# Designing a minibinder for a cyclin N-terminal domain-containing protein

The target was a cyclin N-terminal domain-containing protein from Mesangiospermae.

Target sequence: MVSVLELSSNSLARLRRRLLEFLLHSSQKLIVRPIVKYTALSFFADRFFRSISRMRKAELFNDDGCWLLNPLTESNLQLFALVSIWISSKLHDSRPLSVKSLKSLGDVLITDQCFTTRDFAEAERVFMEVQSSDVD

Starting binder sequence: MEKKKEILEFLKAFYRSLSKFFREELEDFRKNPDLDEEEKEEYERLKKLYKQFKKDFEEVLEEEKKR

Folding the sequences together gives this model.
């Protein structure tokens, strides 16, 4: 299990592109409106791609001992990508995506780990904490 | 009418920000003269995603104008 913080600059760039593709592919599979898709991309990129310092802070200052941030892995980032779509659907739709549909897609697309609906709820809380951090 | 104009200006700014994100990712590929075959395929997929983004966002803007 490899933390993204151990990756070289080139490997990190490739990871970002895989995650970008994962998020957009997942949005298509979930049949979300374009505004939901691209709001989700913006949320996810802002929290996890804008700078390596933001990712380092999320892992290093994990006061709750949250396992989703320590270590921060590709599978955990895939979960956060699905969570970003979920949050975006809640923002834009009167009938947002169910956590059950997100878990079903995650079971298909995230090959290294199986996440429960409880894990999705925990990831949503963690996602909001990363956003509320006053960094950069 | 004033609220609609504000929403459209927000969407245009959002489009510009995401366009910049895509162009920066594409620029990383353009800077590298020695892409291997996998990297060339990634570049082509990213170009398609950027094209789809532009088409999708035209729909977002048209939808908002109709409201």

All structures and effects on binding described here were predicted by computation, and none was measured.

## Helix 2 and the target residues facing it

Step 1 was F53M, in the binder's second helix, where F53 rested against target Y38. The edit appeared, in the prediction, to impair binding severely, so the starting design remained the baseline. Methionine still touched Y38, but the binder shifted, and its F14 left target I35, Y38 and T39 for L41. A flexible chain probably could not seat the helices as a flat, rigid ring did.

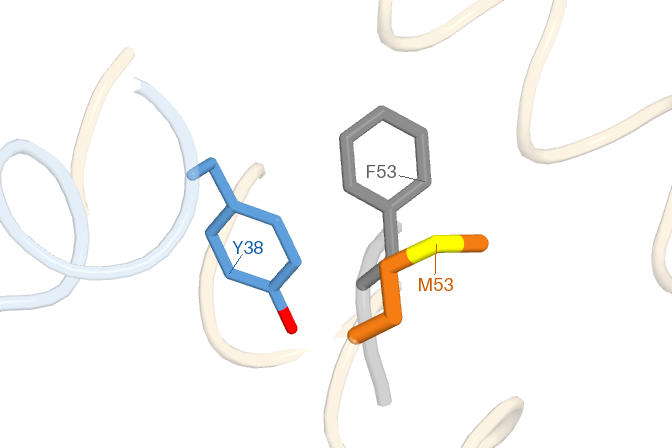
F53M beside target Y38, with the old side chain in gray, the new one in orange and the target in blue. In every panel, a dashed line is a polar contact in that particular model; the text follows the consensus of the predictions, so the two can differ.

Step 2, E42D, shortened a binder glutamate that formed salt bridges with target R14 and R17. The predicted effect was strongly unfavorable. Aspartate held on to R14 but lost R17, and binder F21 came away from target L41 and F49. The charge was unchanged, so the likely problem was reach: aspartate is one methylene shorter.

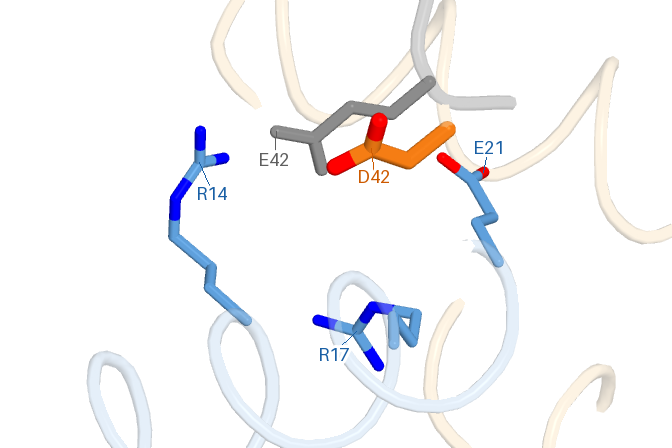
E42D with target R14, R17 and E21.

Step 3, E42L, put a nonpolar side chain in place of the same arginine-bound glutamate. Against the target, this variant was predicted to perform far worse than the baseline. Leucine lay against target R17 but could form no salt bridge, and binder E38 also lost its pairing with target R14. Together, steps 2 and 3 suggested that the position needed both glutamate's length and its charge.

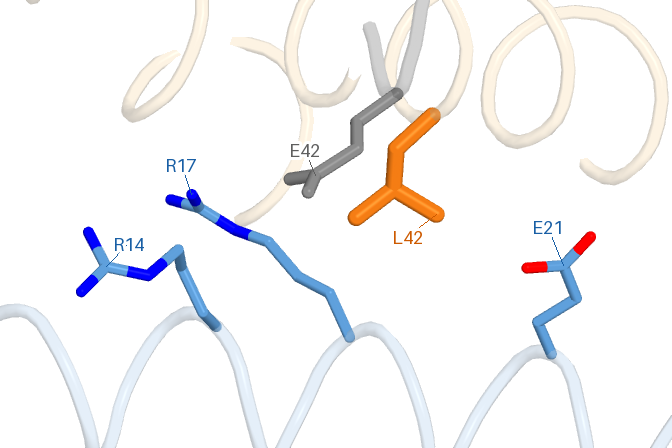
E42L with target R14, R17 and E21.

Step 4, F53Y, added a hydroxyl to the binder ring that met target Y38. With it installed, the design was expected to be a much inferior binder. The variant could not be placed reliably on the target, so there were no contacts to interpret. One possibility is that the site lacked room or a hydrogen-bond partner for the hydroxyl.

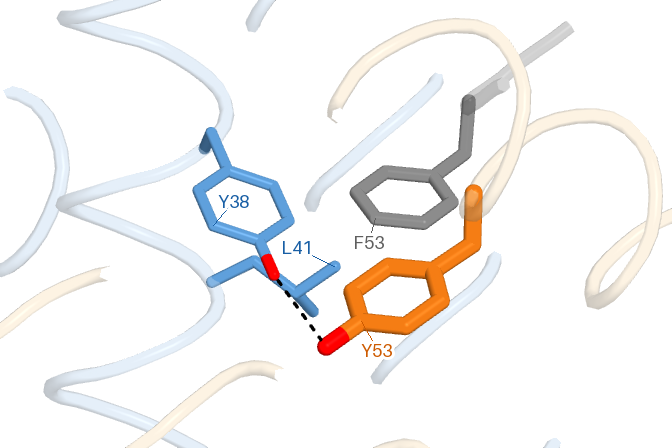
F53Y with target Y38 and L41.

Step 5 was R45K, at a binder arginine paired with target E21. Predicted affinity fell sharply. Lysine kept the salt bridge, so the local contact did not explain the loss. Farther away, binder F14 lost target I35, and binder F21 lost target L41 and A45. Arginine's broad guanidinium group may have fixed the geometry in a way that lysine's single amine could not.

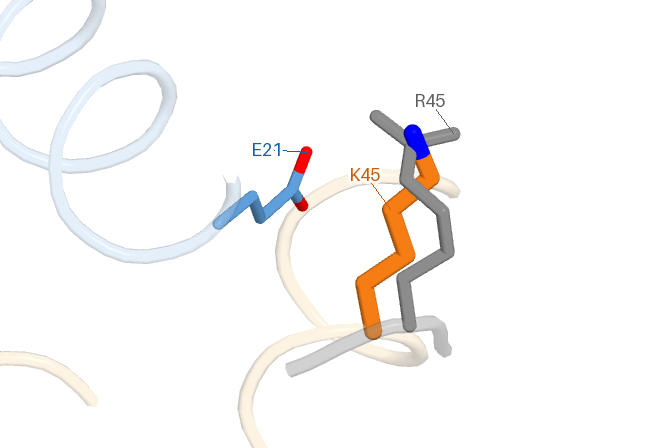
R45K with target E21.

## The binder's phenylalanines

Step 6, F22M, replaced a helix 1 ring that leaned on target L41. The edit appeared to impair predicted binding greatly, and no dependable bound arrangement emerged. Methionine is also hydrophobic, so the ring's bulk and shape may have mattered, either for meeting the target or for holding the binder's helices together.

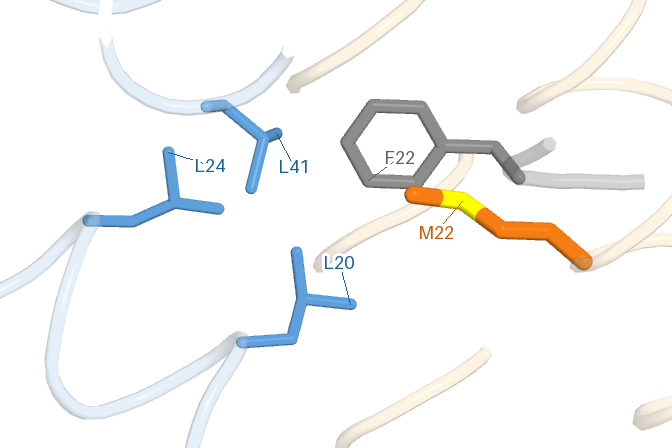
F22M with target L20, L24 and L41.

Step 7, F53L, tried a branched aliphatic residue in place of the binder ring next to target Y38. The computed effect was again highly unfavorable, and the binder's position on the target was left uncertain. Like methionine, leucine offers a nonpolar surface without an aromatic face, which suggested that hydrophobicity alone was insufficient here.

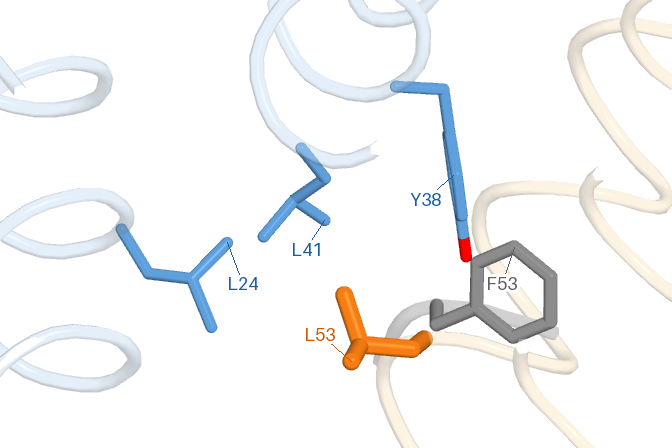
F53L with target L24, Y38 and L41.

Step 8 was F14H, in helix 1, where F14 nestled among target I35, Y38, T39 and S42. The variant was predicted to perform worse than the baseline, though the drop was smaller than in the earlier steps. Histidine hydrogen-bonded to target S42 and touched F43, but gave up I35, Y38 and T39. Binder F21 also lost target L41 and A45. The new polar interaction apparently did not repay the lost nonpolar contact.

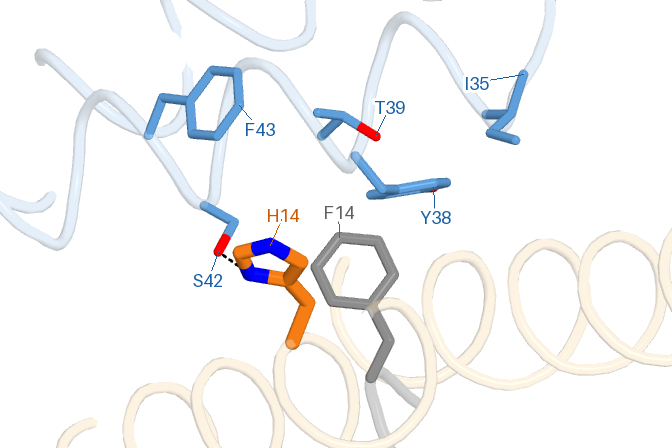
F14H with target I35, Y38, T39, S42 and F43.

## Helix 1, the loop and position 53

Step 9, E25P, replaced a helix 1 glutamate that formed a salt bridge with target R16. With proline installed, the design was expected to be a superior binder, and it became the new baseline. P25 sat against target R17, while binder D28 also let go of R16. Binder F22 gained target L20 and L24, binder F21 exchanged target L20 for R50, and binder F14 lost target I35.

Proline usually disturbs a helix, because it lacks a backbone amide hydrogen and restricts backbone rotation. Here a local adjustment may have brought F22 closer to the target's leucines while the proline ring met R17. The pairing with R16 was apparently dispensable.

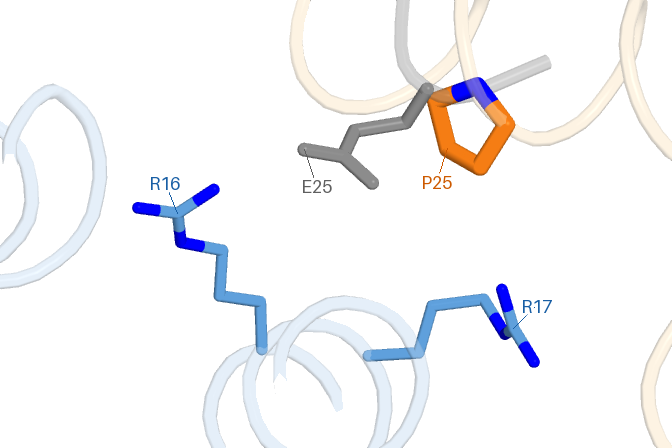
E25P with target R16 and R17.

Step 10 repeated F53M on the baseline carrying P25, again removing the binder ring beside target Y38. Predicted affinity fell steeply. Methionine maintained contact with Y38, and no other contact changed appreciably, so the contacts offered no explanation. The repeat did suggest that the preference for phenylalanine went beyond the shift seen in step 1.

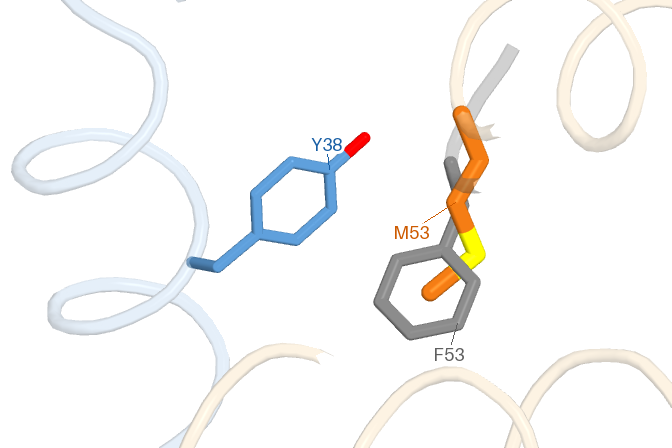
F53M in the P25 background, with target Y38.

Step 11, F10Y, altered a helix 1 residue that had no consistent contact with the target. The edit appeared to have essentially no effect on predicted binding and was not kept. Tyrosine also stayed clear of the target. The same added hydroxyl that had been costly at binder position 53 was tolerated here, presumably because it lay outside the interface.

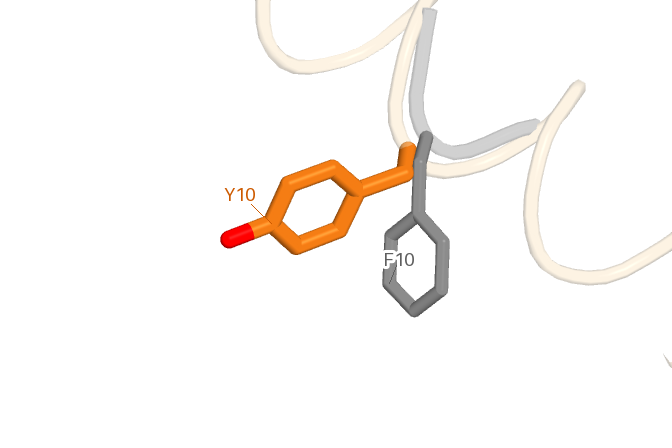
F10Y, with no target residue near enough to be shown.

Step 12 was N32M, at a binder loop residue that likewise did not engage the target. The computed effect was neutral, and the baseline stood. Methionine found no partner either. Binder F21 moved from target F49 and R50 to D46, and binder F22 lost target L20. Since the outcome hardly changed, those particular contacts probably counted for little.

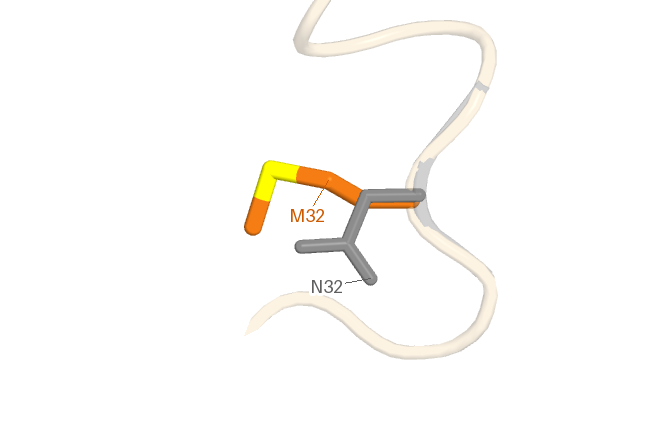
N32M, with no target residue within drawing distance.

Step 13, F14S, removed the binder ring that now lay against target Y38, T39 and S42. This variant was predicted to perform far worse than the baseline. Serine retained only a hydrogen bond to target S42, and binder L18 lost target Y38. A new hydrogen bond from binder S17 to target D46 did not compensate, nor did contact between binder F57 and target Y38. As with histidine, polar bonding seemed a poor substitute for filling this site with a large nonpolar ring.

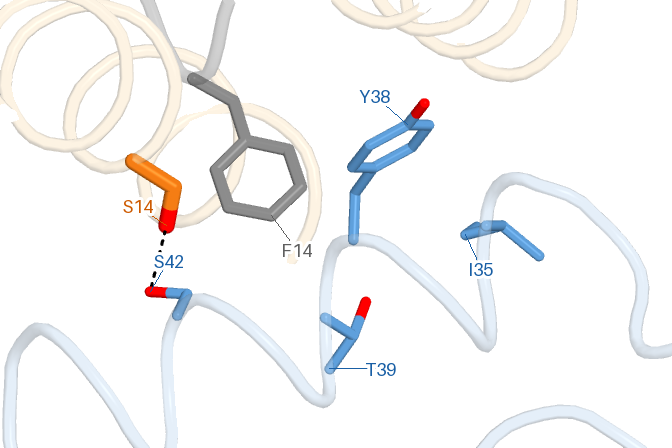
F14S with target I35, Y38, T39 and S42.

Step 14, S17R, enlarged a helix 1 serine that only grazed target R50. With arginine installed, the design was expected to be an equivalent binder, and the edit was not adopted. The new side chain formed a salt bridge with target D46 but also approached the positively charged R50, so attraction and repulsion may have cancelled. Binder F21 and F22 rearranged as in step 12.

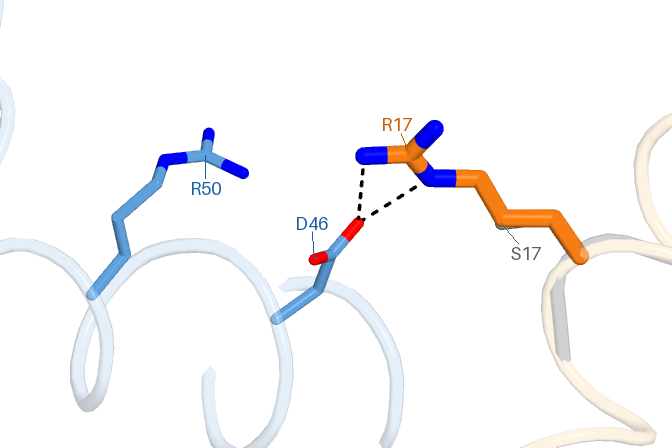
S17R with target D46 and R50.

Step 15, F53T, placed a small, polar, beta-branched residue where the binder's phenylalanine met target Y38. Predicted affinity dropped heavily. Threonine scarcely reached Y38, and the binder shifted, with its L18 losing target S42 and its F21 losing target F49 and R50. Taken with methionine, leucine and tyrosine, this pointed to a site that required the size and shape of an unsubstituted aromatic ring.

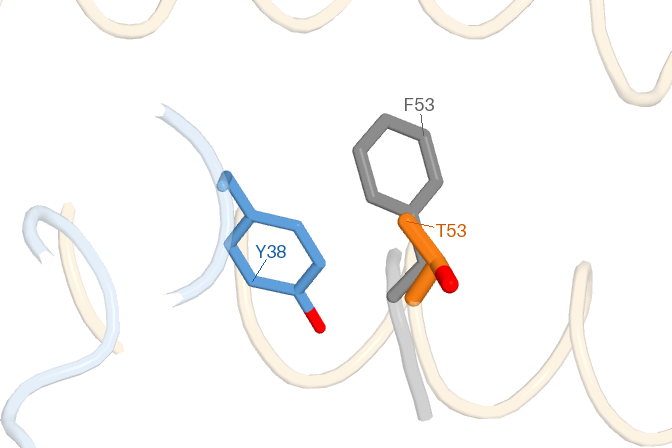
F53T with target Y38.

## Along helix 2

Step 16 was V60M, toward the C-terminal end of binder helix 2, where valine touched target P34 and I35. The edit appeared to improve predicted binding, and it joined E25P in the baseline. Methionine kept the same partners, while binder F14 regained target I35 and binder F57 came against target Y38.

The longer, flexible side chain probably fitted this nonpolar patch more fully, and methionine also suits a helix better than beta-branched valine does. Binder F21 and F22 rearranged too, but they had done the same in the neutral steps 12 and 14, making that an unlikely source of the gain.

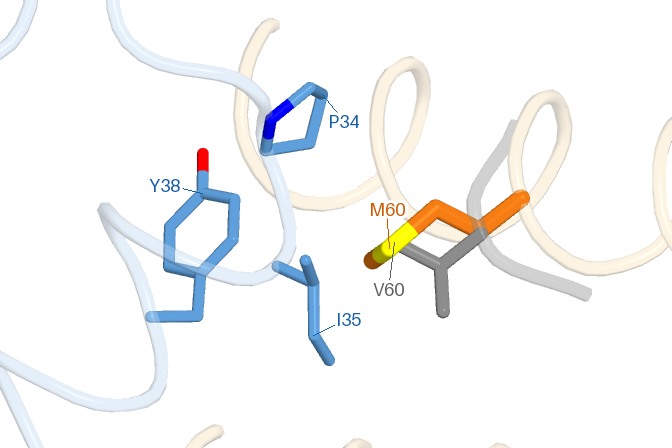
V60M with target P34, I35 and Y38.

Step 17, Q52I, changed a helix 2 glutamine that just brushed target K37 and Y38. The computed effect was negligible, and glutamine was retained. Isoleucine remained equally peripheral, and a new salt bridge between binder K20 and target D46 brought no evident benefit. Extra hydrophobicity probably achieved little because the side chain was hardly buried against the target.

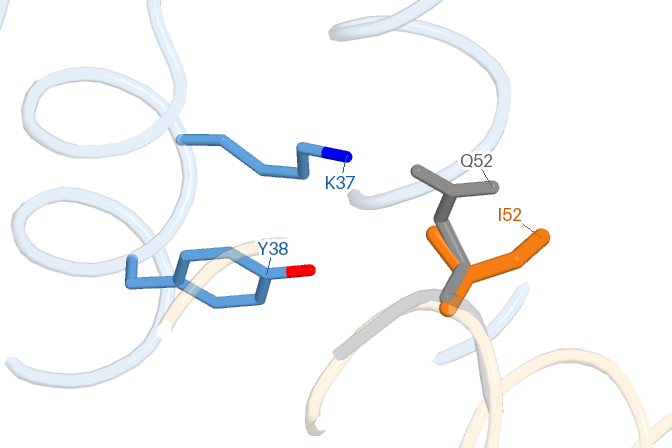
Q52I with target K37 and Y38.

Step 18, E38D, shortened a helix 2 glutamate that had paired with target R14 in the starting design but no longer made a steady contact. The variant was predicted to perform on par with the baseline and was not carried forward. Aspartate did not engage the target either. The same shortening had been very costly at binder position 42, which suggested that length mattered where the carboxylate had a partner to reach.

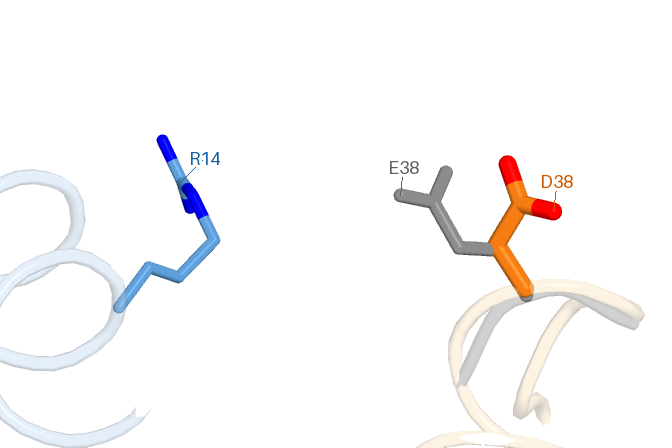
E38D with target R14.

## The interface as a whole

The best design was E25P+V60M. It was predicted to bind far better than the starting design, and its interface was modelled with confidence.

Final binder sequence: MEKKKEILEFLKAFYRSLSKFFREPLEDFRKNPDLDEEEKEEYERLKKLYKQFKKDFEEMLEEEKKR

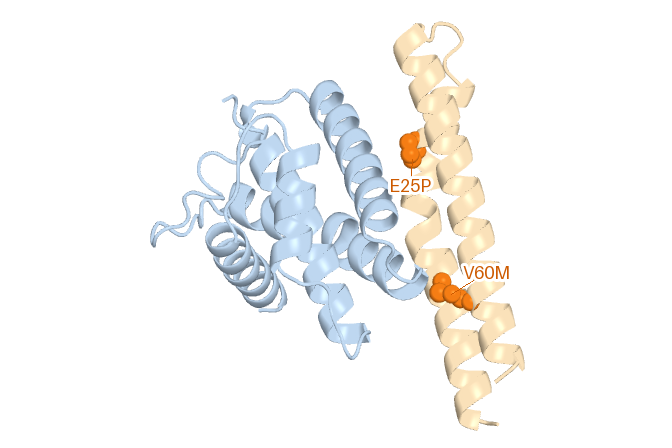
The final complex, with the target in pale blue, the binder in pale orange and the side chains that differ from the start as orange spheres.

The predictions favored a largely nonpolar core around target Y38. Phenylalanine was preferred at binder position 53, against Y38, at position 14, among I35, Y38, T39 and S42, and at position 22, against L24 and L41. Binder L18, F21, F29, L49 and F57 also lined the interface, and binder D56 formed a salt bridge with target K37 and a hydrogen bond with Y38. These residues were never edited, so their requirements remained untested.

Beside the core, the predictions favored charged side chains of a particular length and shape: glutamate at binder position 42 for target R17, and arginine at position 45 for target E21. The gains came from proline at binder position 25, against target R17, and methionine at position 60, over target P34 and I35. The single edits tried at binder positions 10, 17, 32, 38 and 52 made little difference.

The predictions argued against polar residues at binder position 14, against removing the charge at 42, and against seemingly conservative swaps at the main contacts, including F53Y, F53L, F53M, F22M, E42D and R45K. For this target, they favored preserving the fit of the phenylalanine rings and the reach of the charged side chains, then improving nonpolar contact around them.